# Editing a nanobody against an IS30 family transposase

A helical leucine, a hydrophobic side chain one turn from a lysine and an arginine, distinguished this site on an IS30 family transposase from Alteromonadales. All structures and binding changes described here were computed from models, and none was measured.

Target sequence: MYINDRSELGHWESDSVVSKHKKSALNVIVERATRLVHISKLGVKTALVTSNALIKRLSLHPPEFVQSITYDNGSENTRHIKTNEKLKCESYFCQPYHSWEKGAVEQVNSLIRRYLPKGTDFSTVIDKQIKEIEYKLNSKPRRCLGYKTLLEIYNEKVDALPF

Starting nanobody: QVQLVETGGGLVQTGGSLRLSCKASGRTYILEAVGWFRQAPGKERDFVAKIIIPIDRPTYADSVKGRFTISRDNASNMVYLLMNNLKPEDTAVYYCAAASYPRVRGVPTPSYDYWGQGTQVTVSS

A model of the two together, with the target as the first chain:
């Protein structure tokens, strides 16, 4: 959705990428306007663990940059009300069969697969590796951005907010 | 599990410049924020500057905005505080501090779990 600069910012997509053994997962969140990425390793894909990961990562941003989170209808997203209370944001859920509504996170998941191919057991991936992948994605100079990084674009937009 | 060591303190004239360094070692990948605090004699410890690491975002106390610059080198785990246009009221012990997890409900305020021993900065008239 194309909207003005202020209302365009702060809309996140959340997705879970499941481990080979189905216990561990990754939570991947992407800000739609900037494509800034956070990746969290989940020891188990439950509603509590997912909510805590979202709160931890998104609490680092200015409140104005955390307006909404879009989820699919997975059971790991059933604590969205508590997440909204902590973050002062809104929840949106994809319509059934409308998974394209989370196009930004799906594009990022493809990039993550370059580091963690299908079949990877996330229990063997340590937190340091996850942090390194996130850093690489957010710090890579992008030709389409005039060789700025996602972090540089993010900080320019946050600095431009009137507060 | 994280150690912080400050260097670069000293005596400097009013209007001068000084660069503080903080080396982080150990399990540094757990850190979510790193920054500088200062304490003048007889005063409470005051926030100076921080970087929220995952978003590479510096934040400054109003009293130092425009004069101080915090930066971080991810490869070396070094954090720097470049202090320009120093004033006598900047005289203090400066501490490097780091946080591994923000635990404040609904408010992104880091809890600083790791502290250096401090380095003295003295600004003479």
């Amino acid at each position: 959705m194309y909207i003005n600069d202020r209302s365009e910012l702060g809309h996140w997509e959340s997705d879970s990428v499941v481990s080979k053994h189905k216990k561990s997962a990754l939570n991947v969140i992407v800000e739609r306007a900037t494509r800034l990425v956070h990746i969290s390793k989940l020891g188990v894909k439950t509603a509590l663990v997912t909510s805590n990961a979202l709160i931890k990562r998104l609490s680092l941003h200015p409140p104005e940059f955390v307006q909404s989170i879009t989820y699919d209808n997975g059971s790991e997203n059933t604590r969205h009300i508590k997440t909204n209370e902590k973050l002062k944001c809104e929840s949106y859920f994809c319509q059934p069969y409308h998974s394209w509504e989370k196009g930004a996170v799906e594009q990022v998941n493809s990039l993550i697969r370059r580091y963690l191919p299908k079949g990877t057991d996330f229990s063997t991936v340590i937190d340091k590796q996850i942090k390194e992948i996130e850093y690489k994605l957010n710090s890579k100079p992008r030709r389409c951005l005039g060789y700025k990084t996602l972090l540089e674009i993010y900080n320019e937009k946050v600095d431009a907010l009137p507060f | 599990q994280v150690q912080l060591v400050e260097t670069g303190g000293g005596l400097v004239q009013t209007g001068g410049s000084l660069r503080l360094s903080c080396k982080a070692s150990g399990r540094t990948y757990i850190l979510e924020a790193v920054g500088w605090f200062r304490q003048a004699p007889g005063k409470e410890r005051d926030f100076v500057a921080k970087i929220i690491i995952p978003i590479d975002r510096p934040t400054y106390a109003d009293s130092v905005k425009g004069r101080f610059t915090i930066s971080r080198d991810n490869a070396s785990n070094m954090v720097y505080l470049l202090m320009n246009n120093l004033k006598p009221e900047d005289t203090a012990v400066y501490y490097c501090a780091a946080a591994s997890y923000p635990r404040v409900r609904g408010v992104p305020t880091p809890s600083y779990d790791y502290w250096g021993q401090g380095t003295q900065v003295t600004v003479s008239s």

Numbering runs sequentially along each chain, without an antibody scheme. Initially, binder Ile52, Pro54 and Ile55 in CDR2 and Pro102 in CDR3 gathered around that leucine, target Leu60. Each variant was made from the working design, the best binder so far, and its edits were carried forward only if predicted binding improved.

## Ile55Val/Arg57Ile/Gly106Gln

With Ile55Val/Arg57Ile/Gly106Gln introduced, predicted affinity fell. Binder Arg57 had formed a salt bridge with target Asp159, which isoleucine cannot do. The nanobody adopted a different pose, with its Val55 against target Leu150, Ile57 against target Tyr154 and Gln106 against target Leu48.

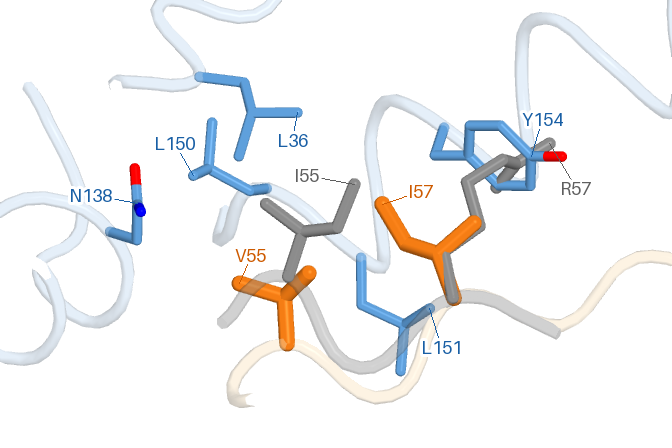
Ile55Val/Arg57Ile near target Leu150 and Tyr154, with the old binder laid onto the new pose, old side chains gray, new ones orange and target residues blue. Throughout, dashed lines are the polar contacts of just the one model drawn; only those that persist from model to model count as bonds in the text.

## Ile55Leu/Arg105His

Versus the working design, Ile55Leu/Arg105His was predicted to bind about equally well and was not kept. Leucine, as large and hydrophobic as isoleucine, preserved the packing against target Leu60, His61 and Tyr154. In CDR3, His105 reached target Pro63 without evident benefit.

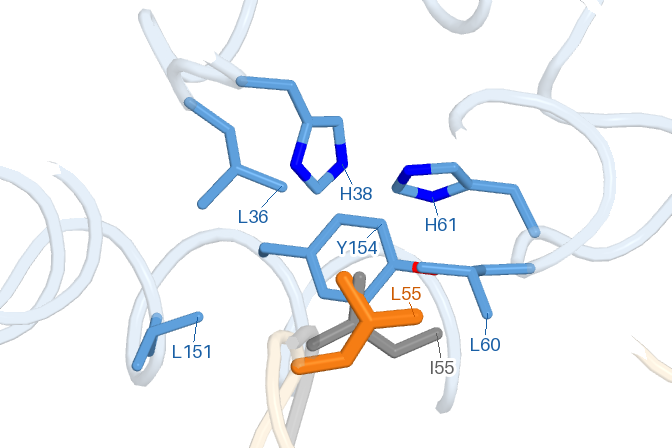
Ile55Leu beside target Leu60, His61 and Tyr154.

## Tyr101Glu/Pro108Asp

Tyr101Glu/Pro108Asp appeared favorable to modelled binding, and this variant became the working design. Binder position 101 lost its contact with target Lys56, and neither new CDR3 carboxylate touched the target steadily, so direct contacts did not explain the gain. The loop may have resettled, since its Val104 now met target Leu60 and its Arg105 reached the neighboring target backbone.

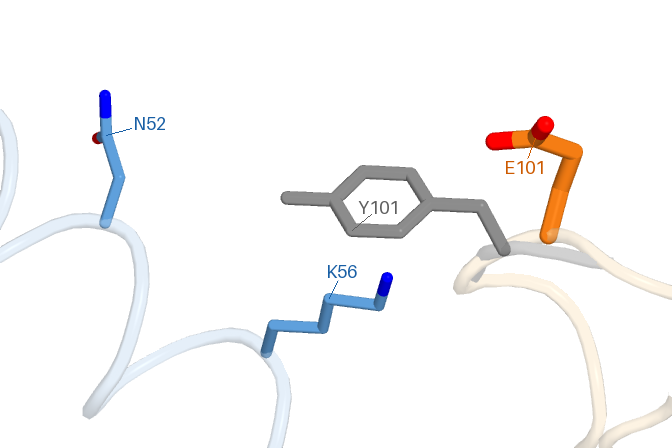
Tyr101Glu near target Asn52 and Lys56.

## Tyr29Trp/Glu32Leu/Asp56Phe

After Tyr29Trp/Glu32Leu/Asp56Phe, the binder showed a loss in predicted affinity. Its Trp29 spread across target Asp127, Lys128 and Lys131, and its Phe56 met target Tyr135 and Leu151. However, CDR1 position 32 traded salt bridges with target Arg57 and Lys131 for contact with Leu60. The added packing may not have repaid the lost charge pairing.

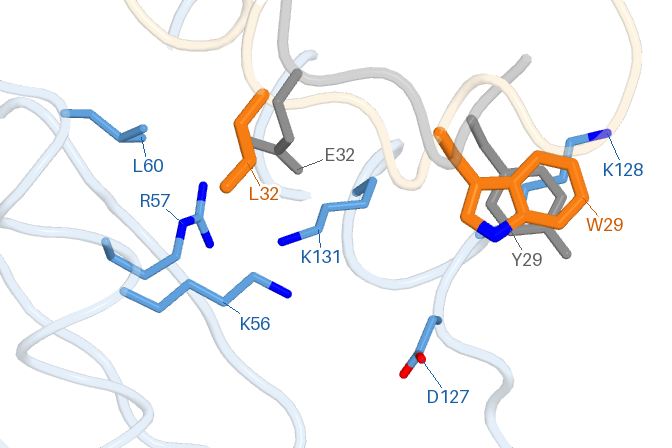
Tyr29Trp/Glu32Leu near target Arg57, Leu60, Lys128 and Lys131.

## Pro54Leu/Arg105Asn

Pro54Leu/Arg105Asn yielded a much looser predicted binder. Its Leu54 kept target Leu60 and also reached His38 and Glu134. Binder Arg105 had rested on target Ser59 and hydrogen-bonded to the backbone of Leu60 and His61, whereas the shorter asparagine made no lasting contact. Either that loss or the removal of proline's rigidity could have been responsible.

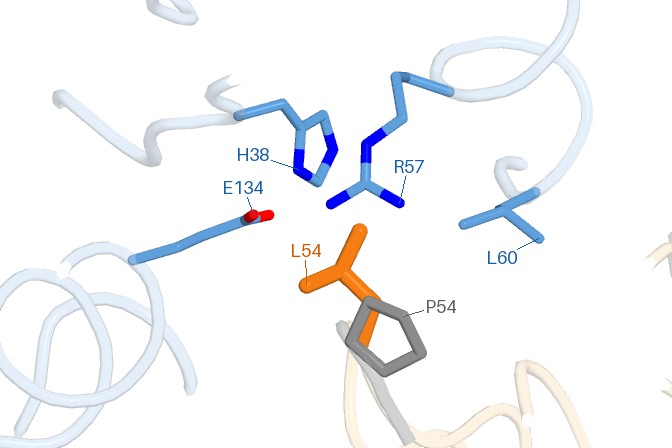
Pro54Leu among target His38, Leu60 and Glu134.

## Tyr29Ser/Arg57Gly

With Tyr29Ser/Arg57Gly in place, computed affinity fell sharply, and no reliable pose emerged. The edits removed the ring that lay on target Lys128 and the arginine that engaged target Asn155, Val158 and Asp159. Such small replacements probably could not span either gap.

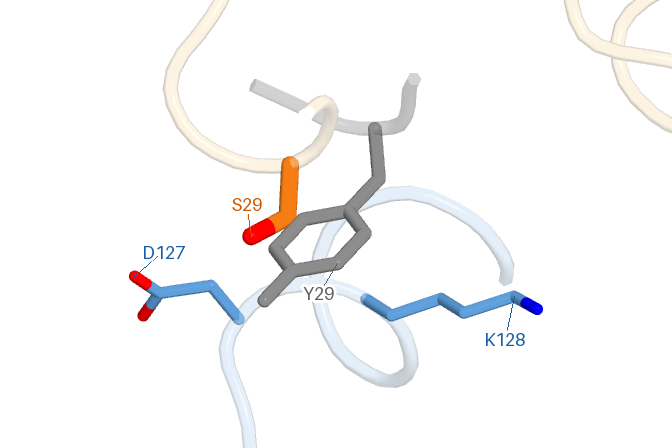
Tyr29Ser near target Asp127 and Lys128.

## Tyr29Lys/Arg105Asn

Compared with the working design, Tyr29Lys/Arg105Asn was predicted to bind far worse. Binder Lys29 still lay against target Lys128 and gained a backbone hydrogen bond with target Lys131, but it brought like charges together. Binder Asn105 again found no steady partner, while binder Asn74 and Val104 lost hold of target Tyr135 and Leu60, respectively.

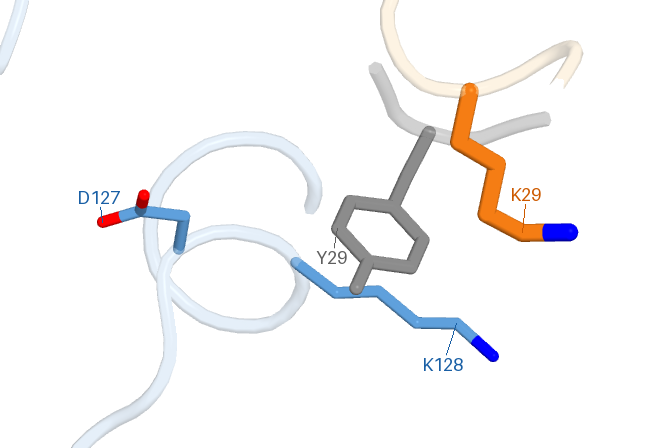
Tyr29Lys beside target Asp127 and Lys128.

## Tyr29Asn/Glu32Lys

Tyr29Asn/Glu32Lys seemed strongly unfavorable to predicted binding. The nanobody could not be placed with confidence. Reversing the charge at binder position 32 plausibly turned attraction to target Arg57 and Lys131 into repulsion, while position 29 lost its aromatic surface.

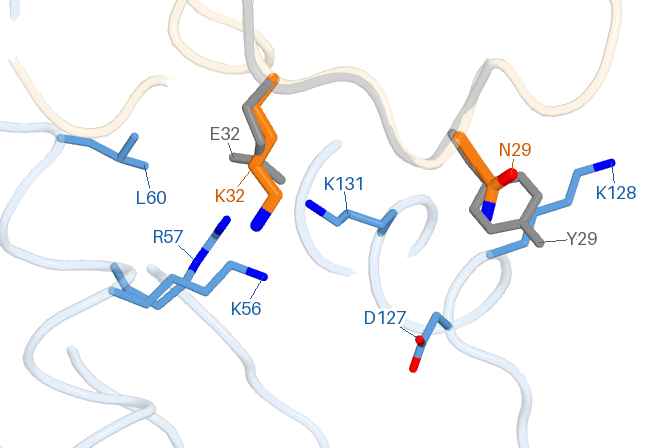
Tyr29Asn/Glu32Lys laid onto the earlier design's pose, near target Arg57, Lys128 and Lys131.

## Ile55Gly/Arg105Asp

After Ile55Gly/Arg105Asp, expected affinity dropped steeply and the pose became uncertain. Glycine removed the side chain that had touched target His61. Aspartate, unlike arginine, cannot donate side-chain hydrogen bonds to backbone carbonyls, so it probably suited target Leu60 and His61 poorly.

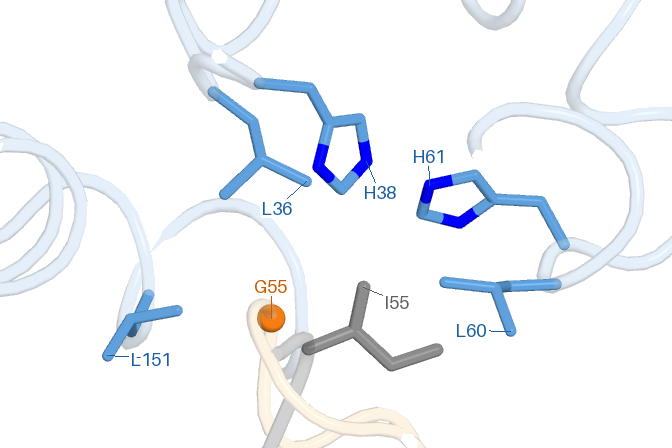
Ile55Gly near target Leu60, His61 and Leu151.

## Arg57Trp/Val104Met

Applied to the working design, Arg57Trp/Val104Met gave a far weaker predicted binder with no dependable pose. Tryptophan offered bulk but no charge to pair with target Asp159. Methionine may also have been too long for valine's place against target Leu60.

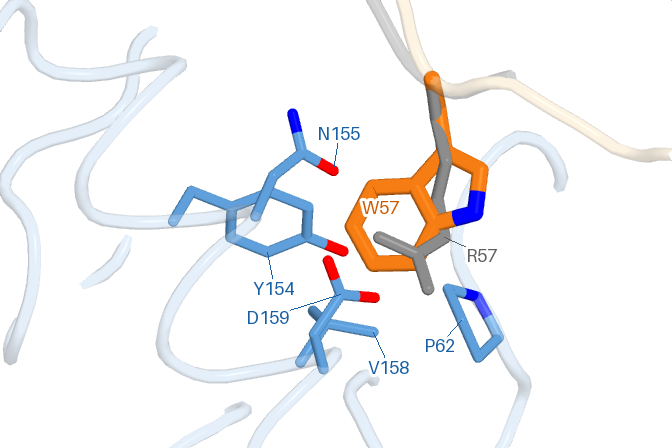
Arg57Trp laid onto the earlier design's pose, near target Asn155, Val158 and Asp159.

## Ile55Asp/Asp56Pro

With Ile55Asp/Asp56Pro introduced, modelled affinity fell greatly, leaving the pose unresolved. Both binder positions had made backbone hydrogen bonds with target Asn155. Proline lacks an amide hydrogen and restricts the backbone, so it may have disrupted this arrangement, while Asp55 put a charge near largely hydrophobic surface.

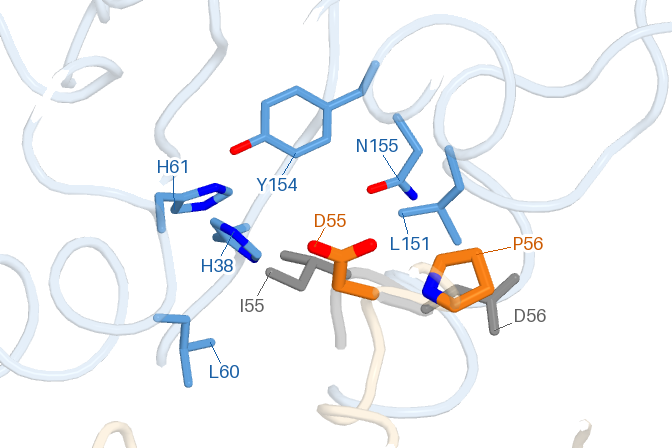
Ile55Asp/Asp56Pro laid onto the earlier design's pose, near target His61, Leu151 and Asn155.

## Tyr29Phe/Glu32Pro

Versus the working design, Tyr29Phe/Glu32Pro bound far worse in the prediction. Binder Pro32 only grazed target Leu60 and could form no salt bridge. Binder Phe29 lost contact with target Lys128 despite keeping a ring, perhaps because proline reshaped CDR1.

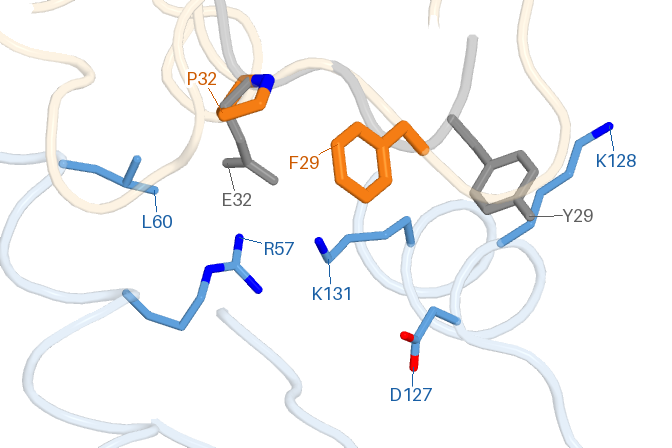
Tyr29Phe/Glu32Pro near target Arg57, Leu60, Lys128 and Lys131.

## Tyr29Trp/Glu101Tyr/Arg105His

Tyr29Trp/Glu101Tyr/Arg105His appeared favorable to predicted binding and was carried forward. Binder Trp29 lay on target Lys128, and the restored Tyr101 regained target Lys56, each setting a flat ring against a long lysine side chain. Binder His105 hydrogen-bonded to the backbone of target Ser59 and leaned on Leu60. Meanwhile, binder Ile52 left target Leu60, and binder Ile55 left target His61. No single edit could be credited, particularly as Trp29 and His105 had each appeared earlier in variants that brought no gain.

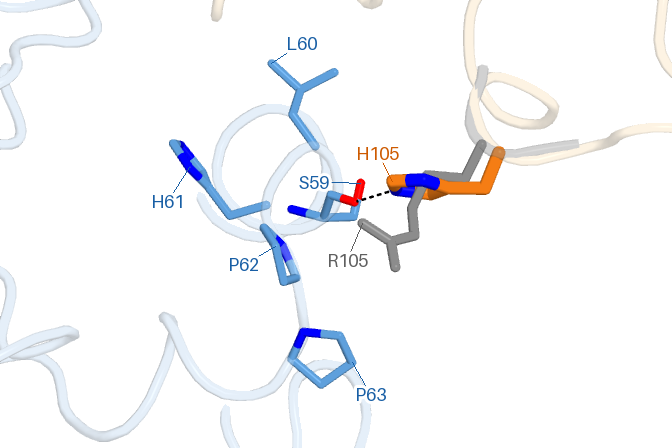
Arg105His beside target Ser59, Leu60 and His61.

## Pro54Ile/Asp56Gly/His105Asp

After Pro54Ile/Asp56Gly/His105Asp, the binder showed a large loss in computed affinity and had no trustworthy pose. Removing proline and adding glycine may have loosened CDR2 where it met target Leu60, Leu151 and Asn155. Aspartate also replaced the histidine ring beside target Ser59 and Leu60.

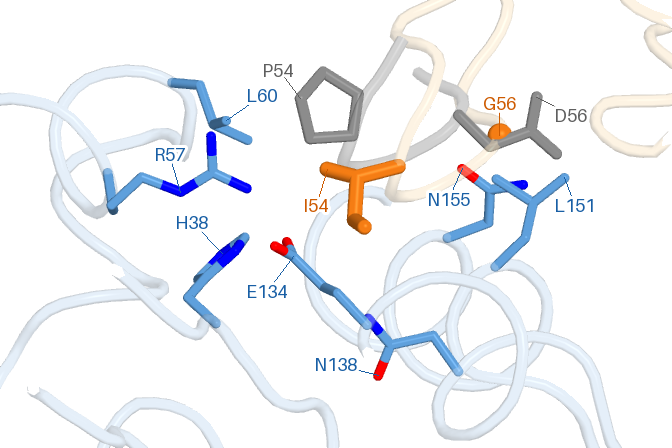
Pro54Ile/Asp56Gly near target Leu60, Leu151 and Asn155.

## Glu32Tyr/Asp56Trp/Arg57Thr

Glu32Tyr/Asp56Trp/Arg57Thr yielded a much looser predicted binder whose placement was uncertain. Losing the charged partners of target Lys131 and Asp159 was a likely cause, although the bulky binder Trp56 may have contributed.

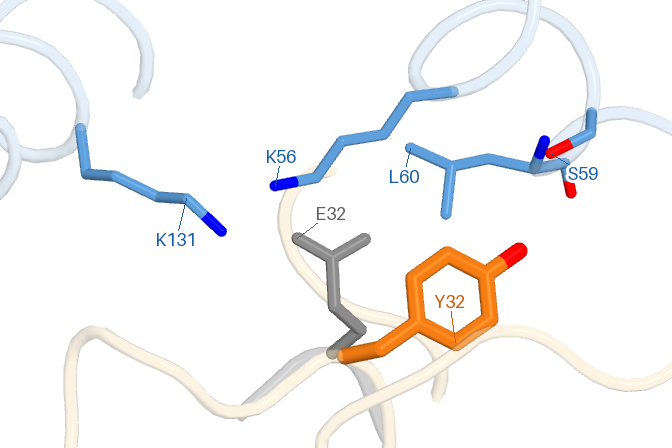
Glu32Tyr laid onto the earlier design's pose, near target Lys56, Leu60 and Lys131.

## Leu31Ile/Arg57His/Tyr101Arg

With Leu31Ile/Arg57His/Tyr101Arg introduced, predicted affinity fell sharply. The pose changed, and binder His57 met target Glu132 and Tyr135 instead of Asn155, Val158 and Asp159. Binder Arg101 lost target Lys56, possibly through charge repulsion, while position 31 made no steady contact before or after.

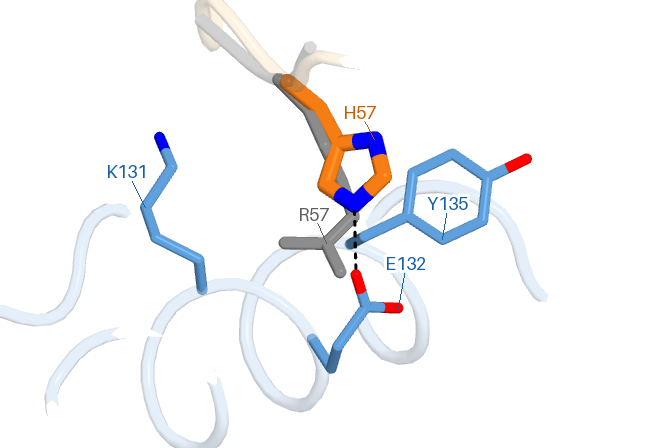
Arg57His near target Glu132 and Tyr135, with the old binder laid onto the new pose.

## The final design: Tyr29Trp/Arg105His/Pro108Asp

The best design overall kept Tyr29Trp, Arg105His and Pro108Asp, with position 101 returned to tyrosine. It was predicted to bind far better than the starting nanobody, and its interface was modelled with moderate confidence.

Final sequence: QVQLVETGGGLVQTGGSLRLSCKASGRTWILEAVGWFRQAPGKERDFVAKIIIPIDRPTYADSVKGRFTISRDNASNMVYLLMNNLKPEDTAVYYCAAASYPRVHGVDTPSYDYWGQGTQVTVSS

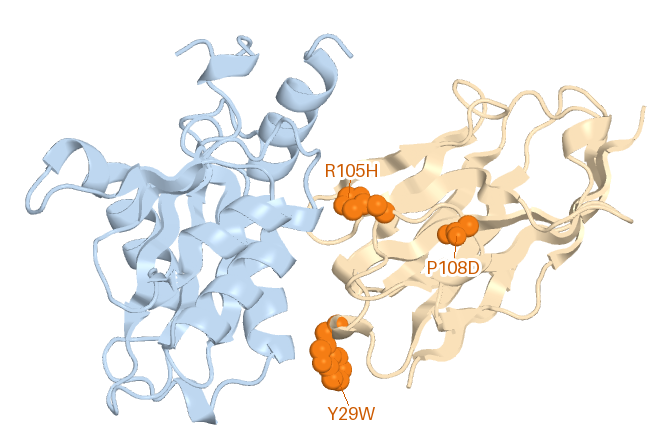
The whole final complex, with the target pale blue, the binder pale orange and side chains that differ from the start as orange spheres.

## What this target wants from a binder

Because edits always came in groups, these preferences are inferences. The predictions favored complementary charges: binder Glu32 facing target Lys131, and binder Arg57 facing target Asp159. Every variant that replaced either fared worse.

In CDR2, they favored Pro54 against target Leu60, isoleucine or perhaps leucine at 55, and Asp56, with backbone hydrogen bonds to target Asn155. In CDR3, they favored Val104 against target Leu60 and histidine or arginine at 105 to hydrogen-bond with the nearby target backbone. Tryptophan or tyrosine at binder position 29 suited target Lys128. Binder Tyr101 suited target Lys56 but was dispensable, and binder Asp108 had no evident contact role.

The predictions argued against asparagine or aspartate at binder position 105, smaller or charged residues at 29 and 55, adding or removing proline at 32, 54 or 56, and trading salt bridges for hydrophobic bulk.